# Designing a nanobody against 3-dehydroquinate dehydratase

The target was a bacterial 3-dehydroquinate dehydratase, with this sequence: MTDSTPPQIVGVIFSAADLKRAVRMRNPPDLFELRLDALVPDLDSVKREIQKLRAPLIITARHPREGGVNQLAPGRRRALLREFLPHAAYVDIELRSGRASAAILKAARAQNIRTIVSFHDFKGTPGAAKLTTIVRTAKSLGADLVKIATTTDTAAQLKTLLDFFEAHRGKMKLAAMGMGRFGRTARLWCARHGSVLNYAHPGTPRVDGQLSVAQWRRALK

The starting nanobody, numbered sequentially along its chain like the target, was: QVQLVESGGGLVQAGGSLRLSCAASGFTFSLYIVGWYRQAPGKEREFVAAIIWSSGSTYYADSVKGRFTISRDNAKNTVYLQMNSLKPEDTAVYYCAVDKALFGAGDPRGAYWGQGTQVTVSS

Computed backbone of the complex, before any changes:
Amino acid sequence: MTDSTPPQIVGVIFSAADLKRAVRMRNPPDLFELRLDALVPDLDSVKREIQKLRAPLIITARHPREGGVNQLAPGRRRALLREFLPHAAYVDIELRSGRASAAILKAARAQNIRTIVSFHDFKGTPGAAKLTTIVRTAKSLGADLVKIATTTDTAAQLKTLLDFFEAHRGKMKLAAMGMGRFGRTARLWCARHGSVLNYAHPGTPRVDGQLSVAQWRRALK
Amino acid sequence: QVQLVESGGGLVQAGGSLRLSCAASGFTFSLYIVGWYRQAPGKEREFVAAIIWSSGSTYYADSVKGRFTISRDNAKNTVYLQMNSLKPEDTAVYYCAVDKALFGAGDPRGAYWGQGTQVTVSS
């Protein structure tokens, strides 16, 4: 046990409806994530409502190959991040985007905005050596927090992710989550064992095994 | 110019109580997290408690749960730490800090820090 700060629940804002719900929450989650890639059709509304959100923000313009929507080009994604950066407590940058996002990472550091370096594998769970390399590369980019989401459709994939999390959780700020058949199992186990960010839907699930804010509060009691 | 001023420290016997204050000037706490950290002589600084200003959500280190209470006063732009059932191991300099995110004392960034206030708990 290195750092005593508690794990946090992240409410994901993926649509205008999510935004409307989030603004009205009397007991908001610890953080909101603005999925700017998904919110492109509603950016005027986002700009009007963002000051009404009552939790610190993660800004994310998700890469299409890591679950991003609306097929945004890299320049558009960087422009969205740059525009919303002043509102952020965290900026999320995919590992694959790291070098191309150097200016954003520098700007975030200058504004005391923390960085999440994220990695998603929708086909399976990389082996322990590759997961370790991913973490090392993320740290070299200056990550304040590393986020790992992998597919856990088999018991072996689940075991690999959980063993990796256990081996690294005390060495850095790490968020780990599974997707697919054992996704909920992996999310709950990692959260109970110190995964620092635990992503929730504010009312409408987007992926298999995703929990609501209320479900997370019960699980993390 | 962001300024944080702690006050309320002092000498107290074990079992006693103190209330620390952290007053901010030069900004509003808005979407910030306001935290209390402490550093005993020869020890590393450690997280004590935090509050998200906008929601009022609170966080505590395990070592102080049930004994310490963090709170806010919007009108005074001030955060308080009520410390009850004080123990000699609570002796430390207590710092107020603000950041956009909850952070552990071992991972400081460009957080804004106060000057600290001494709390001494005698046995």

All the structures and binding effects here were predicted by computer, and none was measured.

## Leu31Lys, Leu102Ala, Phe103His and Asp107Arg

We began with the starting nanobody as the working design and made four substitutions. In CDR1, Leu31 had grazed the target's Leu53. In CDR3, Leu102 had rested on the target's Thr5, Pro6 and Gln8, while Phe103 lay against its Arg114 and Asp107 formed a salt bridge with that same arginine.

Together, they left the predicted hold on the target far looser, with no reliable pose. Lost nonpolar surface and a positive charge facing Arg114 were both plausible causes, but we could not separate them.

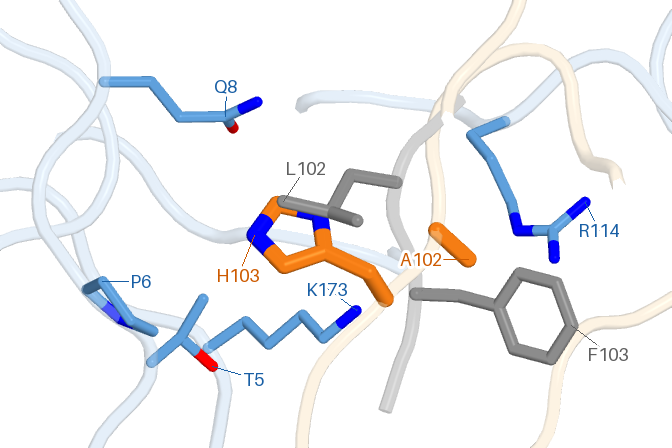
Phe103His and Leu102Ala beside target Thr5, Pro6, Gln8 and Arg114, with old side chains gray, new ones orange and target residues blue. In every panel, a dashed line is a polar contact in that particular model; a bond that most other predictions lack is treated as absent in the text.

## Ser55Asp

Next came Ser55Asp in CDR2, where the serine had sat against the target's Pro28.

In the model, this variant performed much worse than the working design and could not be placed with confidence. A carboxylate is costly to strip of water, so it may have been a poor neighbor for the proline ring.

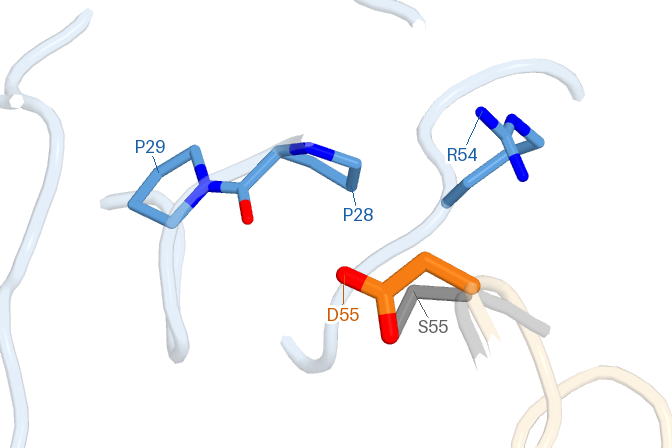
Ser55Asp, laid onto the earlier design's pose, near target Pro28, Pro29 and Arg54.

## Ala105Leu

Back in CDR3, Ala105 had only brushed the target's Asp3, and it now became leucine.

The computed interaction lost a great deal of strength against the working design, and the pose became uncertain. So light a contact hardly explained this, though a bulky side chain might have crowded the target's N-terminal segment.

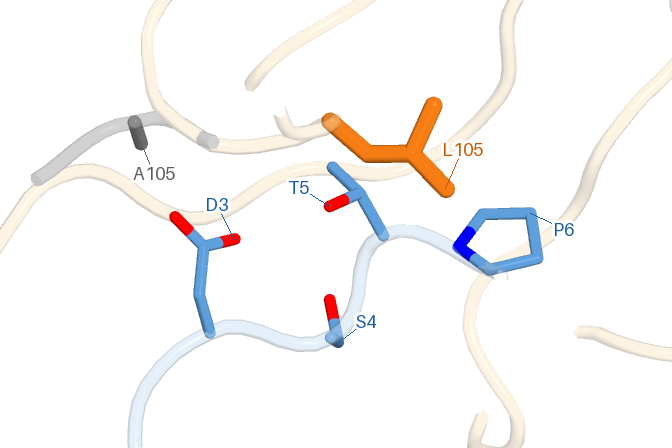
Ala105Leu, laid onto the earlier design's pose, near target Asp3, Ser4, Thr5 and Pro6.

## Tyr59Phe, Phe103Val, Gly104Ala and Arg109Leu

Here, Tyr59 in CDR2 had touched the target's Pro6 and hydrogen-bonded to its Asp30. In CDR3, Phe103 had leaned on target Arg114, and Gly104 had skimmed target Asp3, Thr5 and Lys173. The binder's Arg109 had paired with target Asp144 and bonded to the backbone of target Ile113.

This combination was predicted to reduce affinity sharply relative to the working design, and it gave no trustworthy pose. Phenylalanine lacks tyrosine's hydroxyl and leucine cannot form a salt bridge, so lost polar contacts may have contributed.

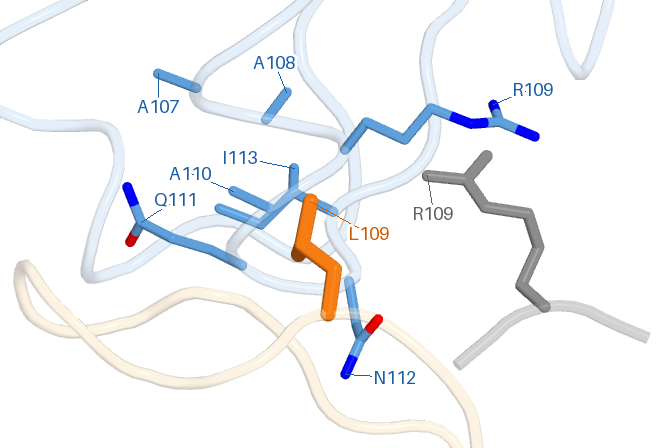
Arg109Leu, laid onto the earlier design's pose, near the target stretch from Ala107 to Ile113.

## Ser55Ala, Gly104Arg, Gly110Gln and Tyr112Ala

In this design, Ser55 gave up its place against the target's Pro28, and Gly104 its faint contacts around the target's Lys173. Gly110, in CDR3, had bonded through its backbone to target Asn112, while the binder's Tyr112 had no lasting partner.

The variant showed far poorer predicted binding than the working design, with no dependable pose. Long side chains in place of glycines could have distorted the loop, although no single substitution could be blamed.

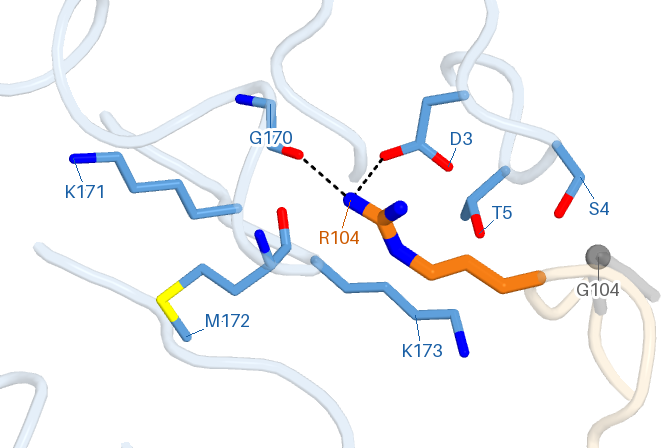
Gly104Arg near target Asp3, Thr5 and Lys173.

## Tyr112Ser

We then changed the binder's Tyr112 alone, a CDR3 residue that had made no persistent contact with the target.

Tyr112Ser left the modelled grip much looser than that of the working design, and the placement was unreliable. The contacts offered no explanation. Perhaps the ring supported CDR3 from within the nanobody, a role that the earlier alanine would also have been unable to fill.

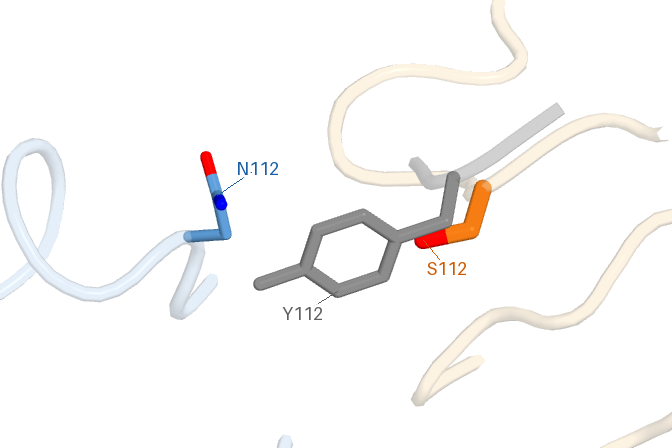
Tyr112Ser near target Asn112.

## Ile52Lys

In CDR2, Ile52 had nestled against the target's Asp30 and Pro56. It was replaced with lysine.

Against the target, this variant was predicted to fare far worse than the working design, and no convincing complex emerged. Although lysine could in principle pair with Asp30, the compact nonpolar surface of isoleucine probably suited the proline better.

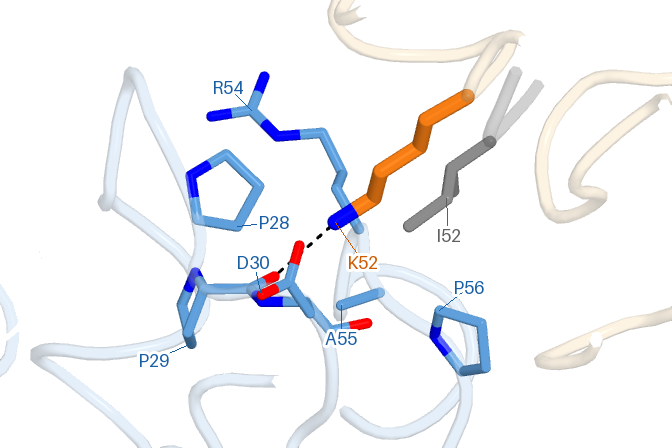
Ile52Lys near target Asp30, Ala55 and Pro56.

## Phe103Gly

Phe103Gly removed the whole CDR3 side chain that had lain against the target's Arg114.

The modelled interaction was much weaker than the working design's, and the pose was left in doubt. Aromatic rings stack well on arginine, so the likely costs were lost packing and a floppier loop.

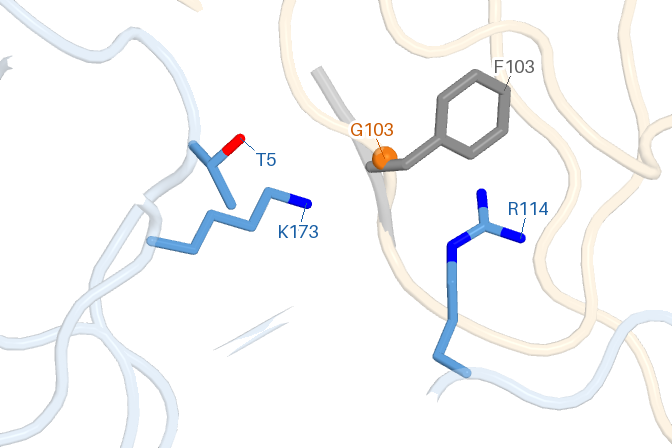
Phe103Gly near target Thr5, Arg114 and Lys173.

## Ile52Leu, Phe103Trp, Gly104Phe and Gly110Gln

These substitutions reshaped Ile52, which had met the target's Asp30 and Pro56, and enlarged three CDR3 residues. Of those, Phe103 had contacted target Arg114, Gly104 had lightly touched target Asp3, Thr5 and Lys173, and Gly110 had bonded to target Asn112.

Compared with the working design, the set was expected to lower affinity greatly, and it yielded no credible pose. The added bulk may have been too much, but we could not tell where.

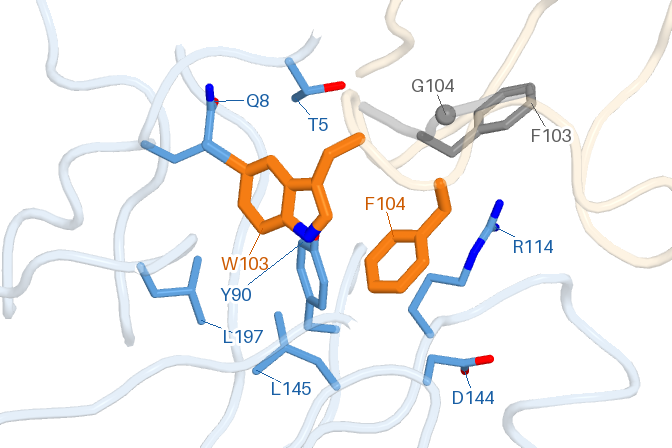
Phe103Trp and Gly104Phe near target Thr5, Gln8, Tyr90 and Arg114.

## Leu31Arg, Ile33Val, Lys100Arg and Ala111Pro

In CDR1, Leu31 had just reached the target's Leu53, and Ile33 had rested on its Pro56. In CDR3, Lys100 had lain on target Ala89 and bonded to the backbone of target Gln111, whereas Ala111 had no steady partner.

This variant showed better predicted binding and became the working design, with all four substitutions carried forward. Arg31 hydrogen-bonded to the backbone of target Ile50 and Leu53 and lay against Ala55 and Leu57. Arg100 bonded to the backbone of target Pro86, Ala88 and Gln111 while resting on Ala89 and Ile113. Val33 and Pro111 only grazed target Pro56 and Asn112, respectively.

Arginine can donate hydrogen bonds in several directions, which suits the exposed carbonyls near helix ends. That may have helped, though the gain belonged to the group as a whole.

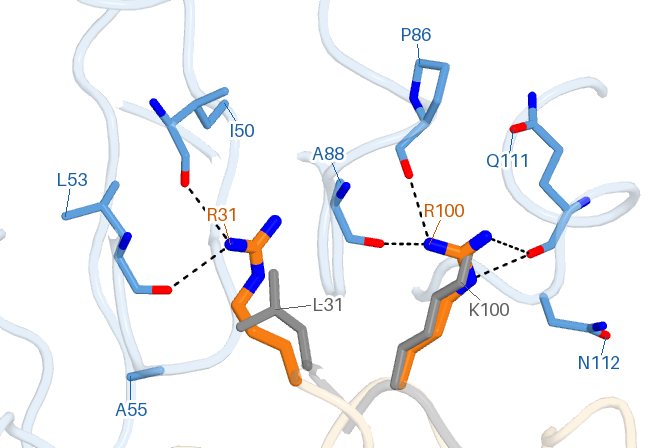
Lys100Arg and Leu31Arg near target Ile50, Leu53, Pro86, Ala88 and Gln111.

## Arg100Thr

Arg100Thr shortened the CDR3 side chain that had just reached the backbone of target Pro86, Ala88 and Gln111.

It left the predicted hold far looser than in the new working design. Threonine still touched target Ala89 but made none of those bonds, presumably because it was too short. Elsewhere, Arg31 traded its backbone bonds for one to target Gln51, and Ile52 slipped off target Pro56. New bonds from the binder's Ser55 and Ser57 to target Asp30 apparently did not compensate.

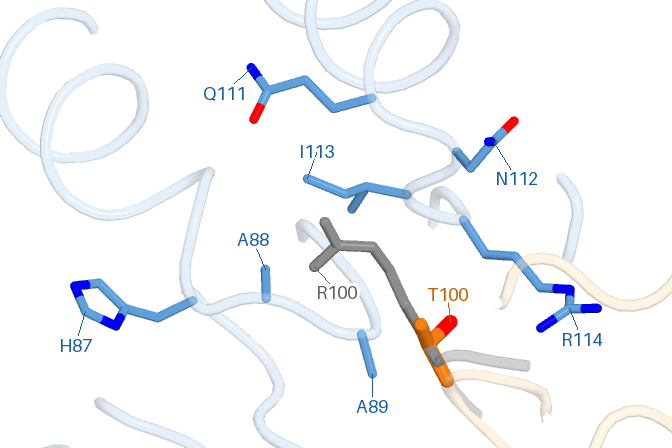
Arg100Thr near target Ala88, Ala89, Gln111 and Ile113.

## Leu102Ile, Phe103Tyr, Asp107Ser and Arg109Lys

All four of these lay in CDR3. In the working design, Leu102 had touched the target's Thr5 and Gln8, and Phe103 its Arg114, Asp144 and Lys173. Asp107 had bonded through its backbone to target Arg114, and the binder's Arg109 had paired with target Asp144.

The variant performed much worse than the working design in the prediction, without a reliable pose. Most of these substitutions were chemically mild, which suggested that precise shape mattered, though losing the charge of Asp107 could also have been responsible.

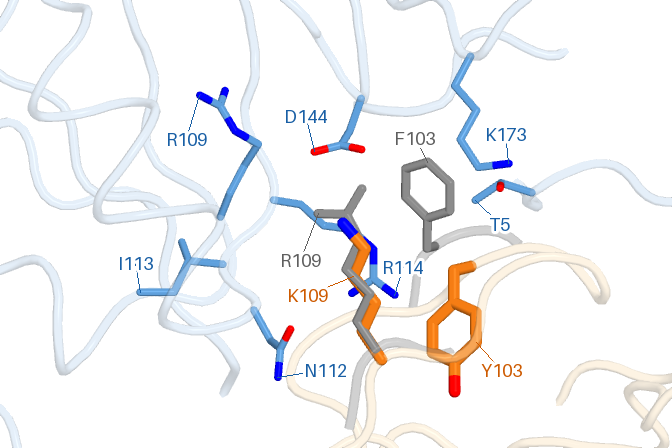
Arg109Lys and Phe103Tyr near target Thr5, Arg114, Asp144 and Lys173.

## Arg109Gly

The binder's Arg109 had formed a salt bridge with target Asp144 while sitting close to the target's own Arg109 and Arg114. Here it became glycine.

The computed interaction lost much of its strength against the working design. Glycine made no lasting contact, and the other loops shifted, with Ile52 leaving target Pro56. The arginine's salt bridge and packing seemed to have been worth more than any repulsion from its positive neighbors.

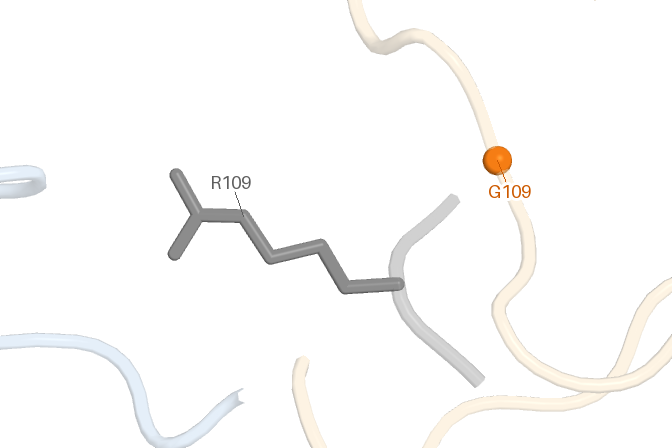
Arg109Gly, with the old binder laid onto the new pose and no target residue close enough to be drawn.

## Arg100Ser

Returning to the binder's Arg100, we put serine in place of the side chain that had spanned target Pro86, Ala88 and Gln111.

Arg100Ser was predicted to cut affinity steeply compared with the working design, and the pose was uncertain. As with threonine, a short hydroxyl side chain probably could not reach across this site.

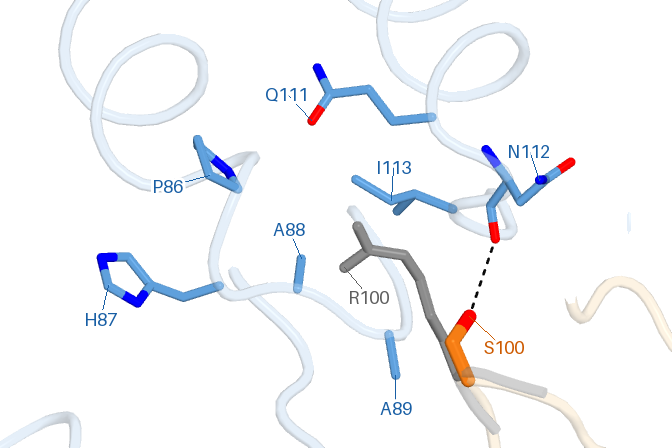
Arg100Ser near target Pro86, Ala88, Ala89 and Gln111.

## Gly104Ser

Gly104, in CDR3, had made only glancing contact with the target's Thr5 and Lys173. It was changed to serine.

The variant showed better predicted binding than the working design, and the substitution was kept. Serine itself merely brushed target Arg114 and Lys173, so its own contacts explained little. However, neighboring Phe103 settled onto target Thr5 and Pro6, and Ser55 onto target Arg54, while some packing by Arg31, Ile52 and Tyr59 was lost. Serine may have nudged the loop into a more favorable shape.

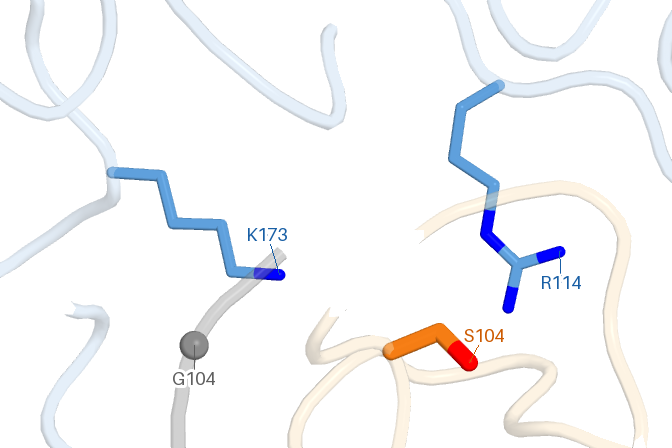
Gly104Ser, with the old binder laid onto the new pose, near target Arg114 and Lys173.

## What the predictions favored

That design was the best overall, carrying Leu31Arg, Ile33Val, Lys100Arg, Gly104Ser and Ala111Pro. It had a confidently modelled interface and far better predicted binding than the start.

Its sequence was: QVQLVESGGGLVQAGGSLRLSCAASGFTFSRYVVGWYRQAPGKEREFVAAIIWSSGSTYYADSVKGRFTISRDNAKNTVYLQMNSLKPEDTAVYYCAVDRALFSAGDPRGPYWGQGTQVTVSS

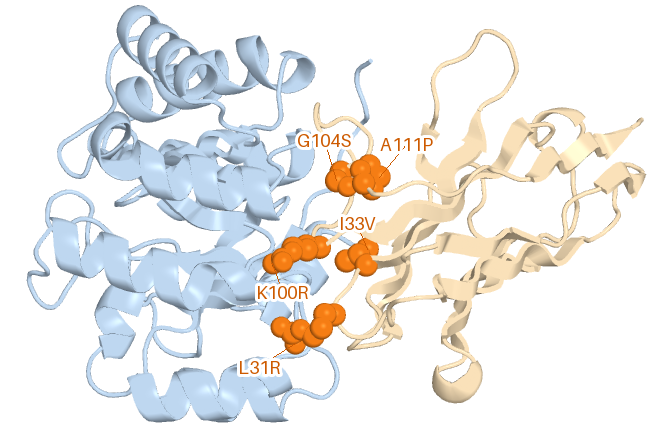
The whole final complex, with the target pale blue, the binder pale orange and side chains that differ from the start as orange spheres.

In CDR3, the predictions favored a long hydrogen-bond donor, Arg100, for the target backbone at Pro86 and Ala88. They favored nonpolar Leu102 and Phe103 along the target's Thr5, Pro6 and Gln8, followed by a small serine at 104. Charges were complementary: binder Asp99 and Asp107 paired with target Arg114, and binder Arg109 with target Asp144.

In the other loops, the models kept nonpolar Ile52 on target Pro56 and small, neutral Ser55 on target Pro28. Tyr59 bonded to target Asp30 and Arg31 to target Gln51, although neither was tested alone.

The predictions argued against shortening the binder's Arg100, Phe103 or Arg109, adding charge at 52 or 55, or putting bulk at 105. They also favored keeping its Tyr112, even though that residue had no steady contact with the target.